# Reading a nanobody interface through its side chains

The target is a cytidyltransferase-like domain-containing protein: MKKVVVFGIFDGVHDGHRSLFKQAKEHGDELIVIVGRDSASLRWKNKKPRHSEETRRGLVSKEKGVDSAVLGDEEQSSYKVLEDINPDIICLGYDQNSLEKDIREWFLKTGSDTPLVHLKPYQPETNHNSLRK

The starting binder is a 119-residue nanobody: EVQLVESGGGVVQPGGSLRLSCAASGFTFIIFSMSWVRQAPGKGPEWVSSIYAGDGETLYADSVKGRFTISRDNSKNTLYLQMNSLRPEDTALYYCAKEGQYDGTIDYSSQGTLVTVSS

Predicted complex (target, then binder):
């Protein structure tokens, strides 16, 4: 049974997030979504997420293709959650380059070699109602 | 590739108004939350406002609430910031930012347009 993880804040689930979940699920049997804590979302001192971390986790846990949702680590860049899950694959959104760099630095420190897979951007059909038939 | 090109900056007197625009290309605009960020001389970046992709909800920093209005025109791939009742402390480099789809981080930002509020 292959465990796949993805990361994100998920402050309101939209179709881009659902595309991420669908793509990630295709890489394994169990999709575990790691939802960032409120402390991880303080990109700017004067901005907070709209929804609390427990609310965001709960909303994600109900999404199609998501087998479970867990909160991320309180200590930034510790990746204790990855040790607890021991995933077979880590999927990254196409725009999570800073996260990838941080994870790879953690790999160097710990000797982990879990595969990192970049997923494709969500690109909805824009003209599916034209002369299709 | 992703491009964000802003315009509408300039010099204005206190109490005046400006409208900033940010033309987006190279990505599917409608599915991304967008933000305005500013940086005053000698200070770090300060979040100003965001507009969410899904529900279109708008949020504002307390310092600009009631004076600034963020909006978007998805048919033109353009983000706007209407700035009213401008104060000298609003003087800053303003740039628009595309939020990452998955974690709300900034994954691309423009170079910025200068807004100077002085008499």
């Amino acid at each position: 049974m292959k465990k796949v993880v993805v990361f994100g804040i998920f402050d309101g689930v939209h179709d881009g997030h659902r595309s991420l979940f669908k793509q990630a699920k295709e890489h394994g049997d169990e999709l575990i979504v790691i939802v960032g804590r409120d402390s991880a979302s303080l990109r700017w001192k004067n901005k907070k997420p709209r929804h609390s971390e427990e609310t965001r986790r709960g909303l994600v846990s109900k999404e199609k293709g998501v087998d479970s949702a867990v909160l991320g680590d309180e200590e930034q860049s510790s990746y204790k959650v990855l040790e607890d899950i021991n995933p077979d694959i880590i999927c990254l959104g196409y725009d999570q380059n800073s996260l990838e760099k941080d994870i790879r630095e953690w790999f160097l420190k710990t000797g982990s070699d879990t595969p990192l897979v970049h997923l494709k951007p969500y690109q909805p059909e824009t003209n599916h109602n034209s002369l299709r038939k | 590739e992703v491009q964000l090109v802003e315009s509408g900056g300039g010099v204005v007197q206190p109490g005046g108004s400006l409208r900033l625009s940010c033309a987006a290309s190279g990505f599917t605009f409608i599915i991304f939350s967008m933000s305005w960020v500013r940086q005053a001389p000698g200070k770090g970046p300060e979040w100003v406002s965001s507009i969410y992709a899904g529900d279109g909800e708008t949020l504002y920093a307390d310092s600009v609430k009631g004076r600034f209005t963020i909006s978007r025109d998805n048919s033109k791939n353009t983000l706007y910031l209407q700035m009213n009742s401008l104060r000298p402390e609003d003087t800053a480099l303003y740039y628009c930012a595309k939020e990452g789809q998955y974690d709300g981080t900034i994954d691309y930002s423009s170079q910025g347009t200068l807004v100077t509020v002085s008499s």

The site is built mostly from target loops. It includes a stretch from Phe7 to Leu20, a segment from Gly93 to Gln96, a patch around Tyr122, and a positively charged loop carrying Trp44, Lys47 and Arg50.

Nothing here was measured: all structures and effects on binding are computed. Every change is made to the binder, and each variant is compared with the running best. Numbering is sequential along each chain and follows no antibody scheme.

## 1. Phe32Tyr/Gln101Met

Q: If we introduce Phe32Tyr/Gln101Met, should the binder improve?

A: Yes, improvement is expected. Phe32 only grazes target Tyr94, whereas Tyr32, with its added hydroxyl, packs against it and forms a hydrogen bond. Met101 keeps the backbone hydrogen bonds to target His17 and Asp95, trading the one to His14 for packing on His14 and Gly16. Binder Pro45 also settles against target Trp44. Neither change can claim sole credit, and both carry forward.

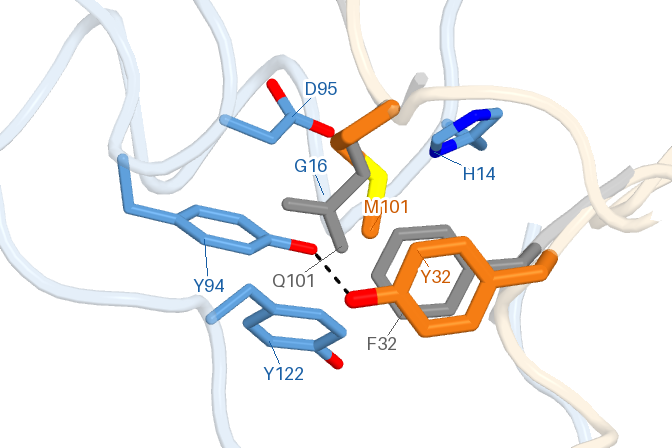
Phe32Tyr/Gln101Met near target His14, Gly16 and Tyr94, with old side chains gray, new ones orange and target residues blue. The close-ups each come from a single predicted structure, whose polar contacts are dashed; the text goes by what most predictions agree on, which may be fewer bonds.

## 2. Tyr52Arg/Asp55Gln

Q: Which way does Tyr52Arg/Asp55Gln shift affinity?

A: Sharply downward, the model predicts, and the binder has no reliable placement. Tyr52 normally hydrogen-bonds to target Lys47 and rests on Arg50, which forms a salt bridge with binder Asp55. Adding a positive charge and removing a negative one probably suits this basic loop poorly.

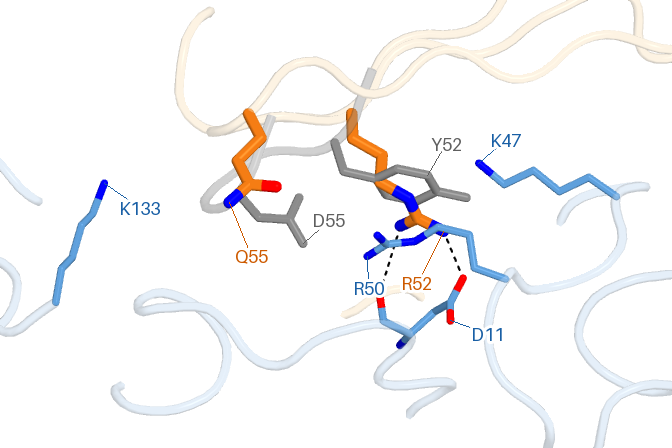
Tyr52Arg/Asp55Gln beside target Asp11, Lys47, Arg50 and Lys133.

## 3. Ser50Asn/Glu57Tyr/Asp107Tyr

Q: What does Ser50Asn/Glu57Tyr/Asp107Tyr do to binding?

A: It enhances predicted binding, and all three changes carry forward. Position 57 gives up its salt bridge to target Arg50 but still packs there, as aromatic rings often do against arginine. Tyr107 removes a negative charge near target Asp95, plausibly easing repulsion. Position 50 stays marginal, while binder Tyr52 moves its hydrogen bond from target Lys47 to Asp11. This variant alone cannot separate the contributions.

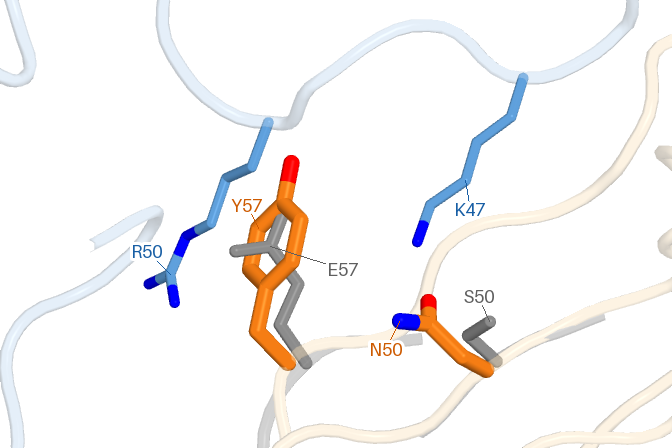
Ser50Asn/Glu57Tyr beside target Lys47 and Arg50.

## 4. Tyr57Asn

Q: Should we expect Tyr57Asn to improve the binder?

A: No, expect a large decline. Tyr57 lies against target Arg50, which Asn57 hardly reaches. With neither a broad ring nor a negative charge, asparagine seems to offer the arginine little.

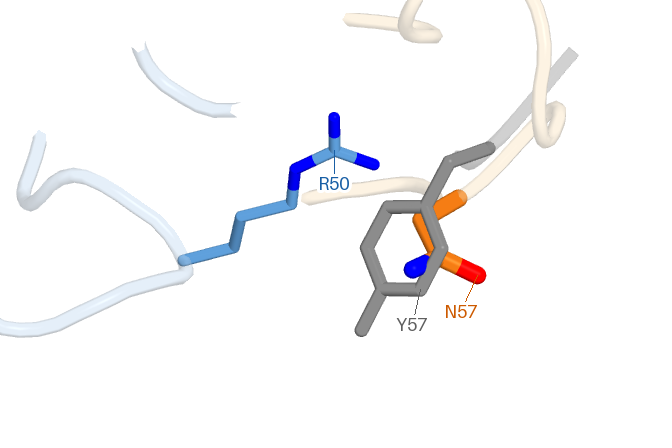
Tyr57Asn next to target Arg50.

## 5. Asp103Leu

Q: In which direction does Asp103Leu move affinity?

A: Predicted affinity drops steeply, with no dependable bound structure. Asp103 only brushes target Ile9, Arg43 and Gln96, so its contacts do not explain a loss this large.

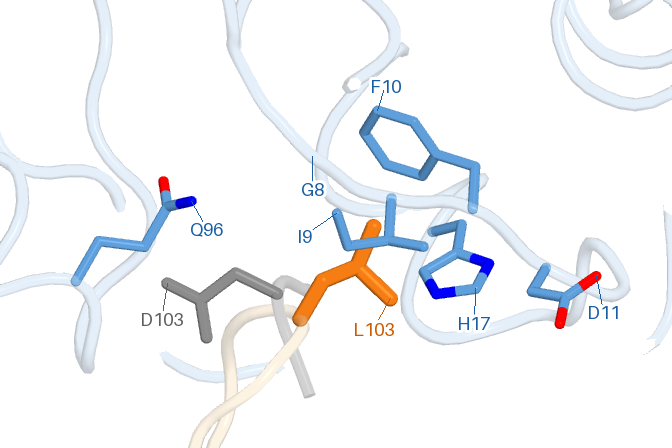
Asp103Leu laid onto the earlier design's pose, near target Ile9, Asp11 and Gln96.

## 6. Tyr102Lys

Q: How does Tyr102Lys affect binding?

A: It severely impairs modelled binding and leaves the pose uncertain. Tyr102 nestles among target Leu20, Gly93, Tyr94, Asp95 and Gln96, while its backbone hydrogen-bonds to that of target Ile9. A flexible, charged lysine is probably a poor substitute for a ring so closely surrounded.

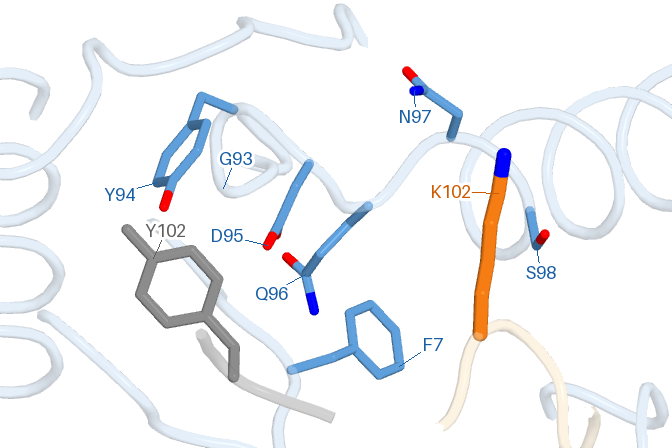
Tyr102Lys laid onto the earlier design's pose, near target Phe7 and Gly93 through Ser98.

## 7. Met101Leu/Tyr102Phe

Q: Would Met101Leu/Tyr102Phe make a better binder?

A: No, a much poorer one is expected, and the model cannot place it confidently. Met101 lies against target Gly16 and Tyr94 in the running best. Branched leucine may fit there badly, or position 102 may need its hydroxyl, but the pairing leaves the cause open.

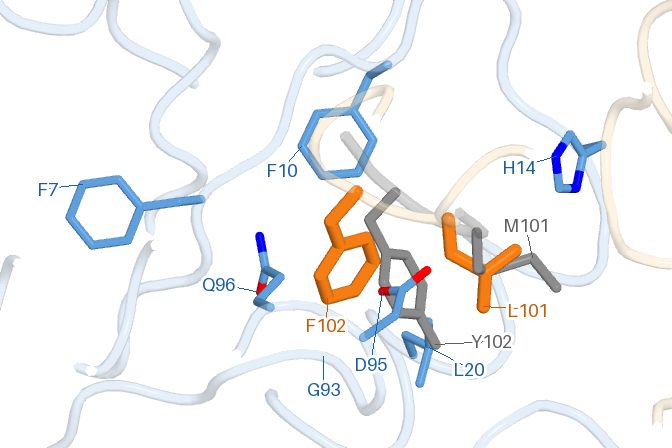
Met101Leu/Tyr102Phe among target His14, Leu20, Gly93 and Asp95.

## 8. Asn50Phe/Tyr57Leu

Q: Where does Asn50Phe/Tyr57Leu take affinity?

A: Far downward, by prediction, and no convincing pose emerges. Leucine removes the ring lying on target Arg50, while phenylalanine adds bulk where Asn50 merely skims target Lys47. Either could be responsible.

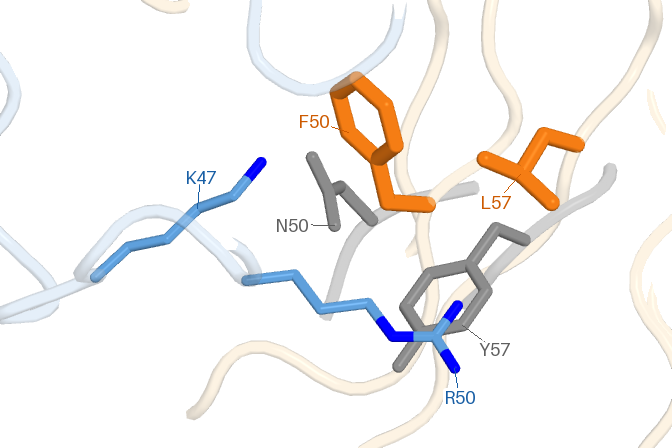
Asn50Phe/Tyr57Leu beside target Lys47 and Arg50.

## 9. Leu59Ile

Q: What does Leu59Ile do to binding?

A: It leaves predicted binding about the same. Leu59 packs against target Arg50, whereas Ile59 makes only glancing contact with Lys48 and Arg50, suggesting that this packing matters little. The running best keeps leucine.

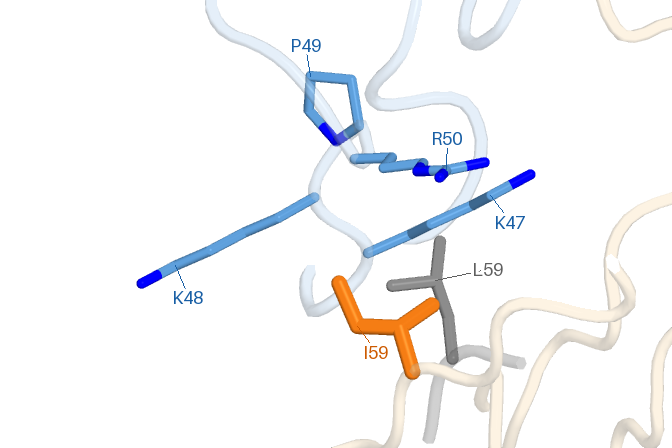
Leu59Ile alongside target Lys47 through Arg50.

## 10. Ala53Gly/Tyr57Phe

Q: If we introduce Ala53Gly/Tyr57Phe, should the binder improve?

A: No, expect a decline. Phe57 still rests on target Arg50, while Gly53 loses alanine's faint contact with target His14. The cost could come from the missing hydroxyl or from glycine loosening the binder's loop.

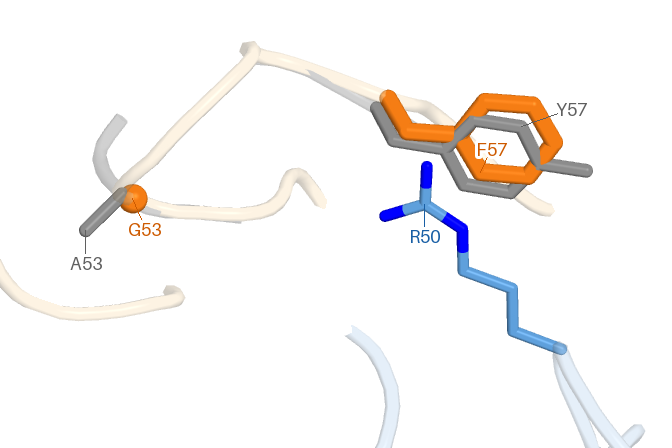
Ala53Gly/Tyr57Phe with target Arg50.

## 11. Tyr52Trp/Tyr102Met

Q: Which way does Tyr52Trp/Tyr102Met shift affinity?

A: Steeply downward in the model, which finds no trustworthy arrangement. Tyr52 hydrogen-bonds to target Asp11 and packs against Asp11 and Arg50, a fit that larger tryptophan may not reproduce. Methionine meanwhile removes the ring at 102, so the blame cannot be assigned.

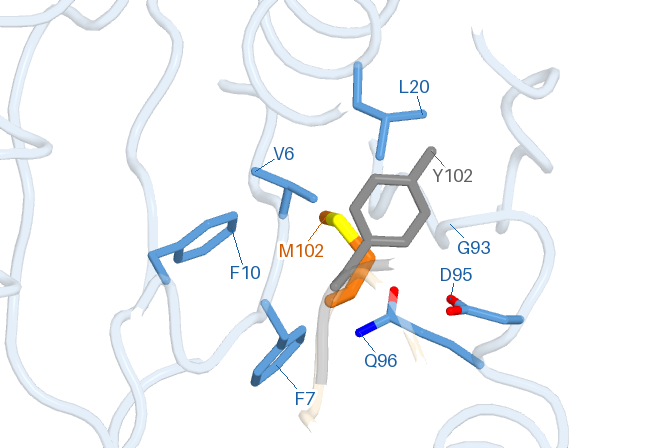
Tyr102Met among target Phe7, Leu20, Gly93 and Gln96.

## 12. Tyr52Ser/Met101Leu

Q: How does Tyr52Ser/Met101Leu affect binding?

A: It greatly weakens predicted binding, leaving the placement unresolved. Serine keeps a hydroxyl but is probably too short to span target Asp11 and Arg50. Met101Leu is also suspect, as in variant 7, though neither variant isolates it.

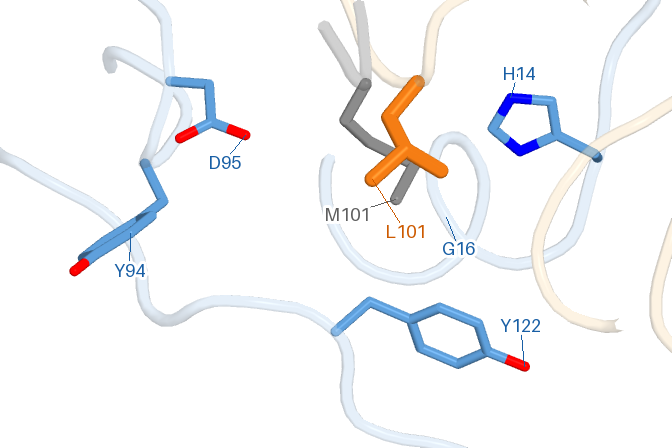
Met101Leu near target His14, Gly16 and Tyr94.

## 13. Asp55Tyr/Asp103Ser

Q: Should we expect a gain from Asp55Tyr/Asp103Ser?

A: No, expect a large loss, with no reliable pose. Tyrosine cannot keep Asp55's salt bridge to target Arg50. Losing Asp103 may matter too, given variant 5, despite its light contacts.

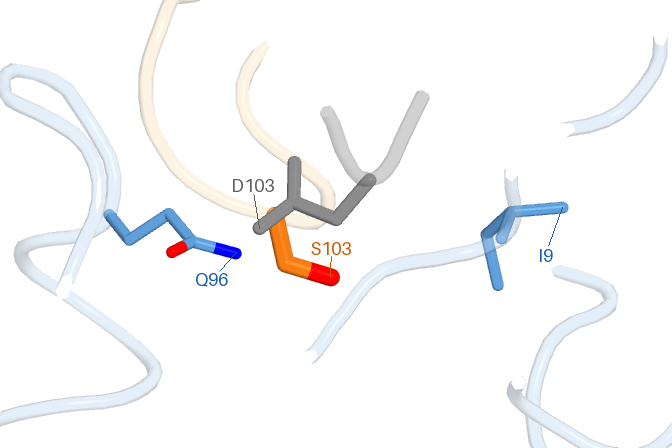
Asp103Ser laid onto the earlier design's pose, near target Ile9 and Gln96.

## 14. Asp55Thr/Tyr57Phe

Q: In which direction does Asp55Thr/Tyr57Phe move affinity?

A: Predicted affinity falls a long way. Phe57 stays on target Arg50, but Thr55 loses the salt bridge and only grazes target Arg132 and Lys133. Binder Tyr52 also stops packing on Arg50, and binder Trp47 loses its backbone hydrogen bond to target Asn46. Variant 10 shares Tyr57Phe and suffers less, which hints that the salt bridge steadies the wider interface.

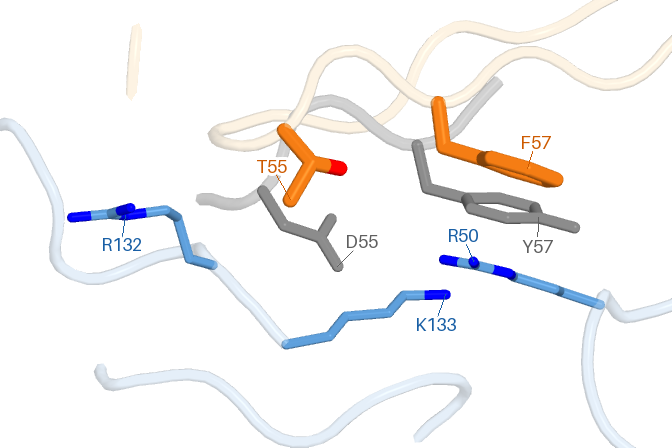
Asp55Thr/Tyr57Phe beside target Arg50, Arg132 and Lys133.

## 15. Tyr102Val

Q: What does Tyr102Val do to binding?

A: It badly impairs computed binding, and the bound geometry becomes uncertain. Short, branched valine probably cannot reach across target Leu20 and Gly93 through Gln96 as tyrosine does. Being hydrophobic does not appear to be enough here.

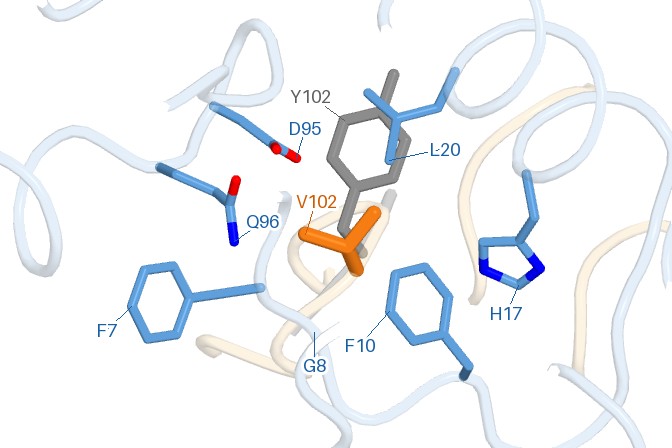
Tyr102Val among target Phe7, His17, Leu20 and Gln96.

## 16. Gly100Arg/Tyr102Thr

Q: Would Gly100Arg/Tyr102Thr improve the binder?

A: No, a steep decline is expected, without a credible pose. Gly100 lightly touches target Asp95, with which arginine could in principle pair. However, its bulk may distort the binder's loop, and threonine removes the ring at 102.

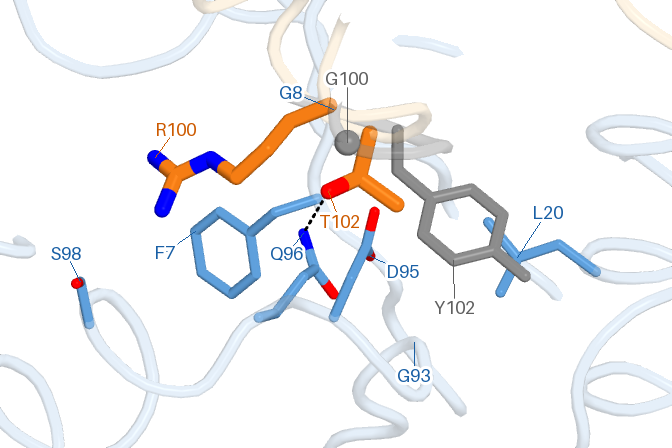
Gly100Arg/Tyr102Thr near target Leu20, Gly93, Asp95 and Gln96.

## 17. Asn50Ser

Q: Which way does Asn50Ser shift affinity?

A: Upward, the model predicts, and the change is kept. Both residues scarcely touch target Lys47, so local contacts do not explain the gain, although binder Asp103 acquires a hydrogen bond to target Gln96. Since this restores the starting serine, variant 3 probably owes its advantage to Glu57Tyr, Asp107Tyr or both.

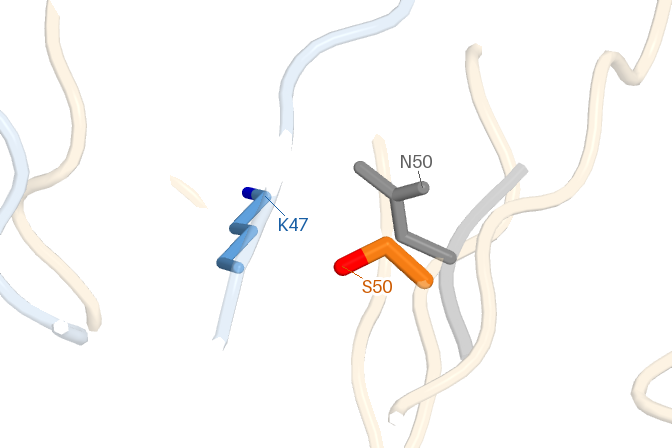
Asn50Ser next to target Lys47.

## What this target wants

The best design overall is variant 17: EVQLVESGGGVVQPGGSLRLSCAASGFTFIIYSMSWVRQAPGKGPEWVSSIYAGDGYTLYADSVKGRFTISRDNSKNTLYLQMNSLRPEDTALYYCAKEGMYDGTIYYSSQGTLVTVSS

It differs from the start by Phe32Tyr/Glu57Tyr/Gln101Met/Asp107Tyr and is predicted to be far better, with a confidently modelled interface.

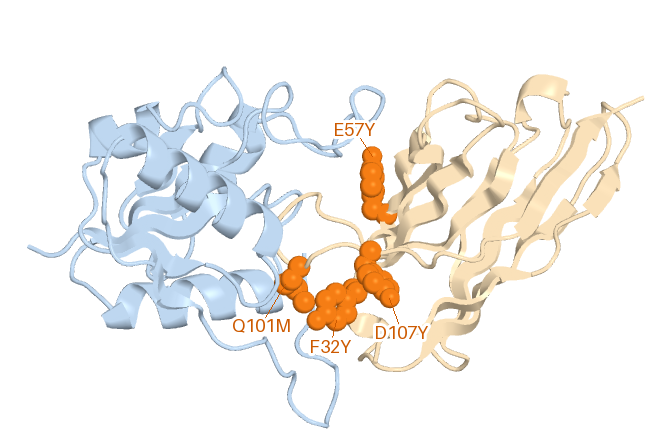
The final complex, with the target pale blue, the binder pale orange and side chains that differ from the start as orange spheres.

The predictions favor tyrosine at binder position 102, against target Leu20 and Gly93 through Gln96. Every variant replacing it fares far worse. Nearby, they favor Asp103 and the jointly introduced Tyr32 and Met101.

Around target Arg50, they favor a negative charge at binder position 55 and tyrosines at 52 and 57, with small serine preferred at 50. Position 59 tolerates leucine or isoleucine.

Other modelled contacts go untested. Binder Val37, Pro45, Trp47 and Ile106 surround target Trp44, binder Glu99 pairs with target Lys47, and binder Ile31 covers target Tyr122, Pro124 and Leu131.

The predictions argue against giving up the ring at 102, shrinking 57 to asparagine or putting leucine at 103. More tentatively, because these changes are never isolated, they disfavor a neutral residue at 55, a positive charge at 52, leucine at 101 and a negative charge at 107 beside target Asp95.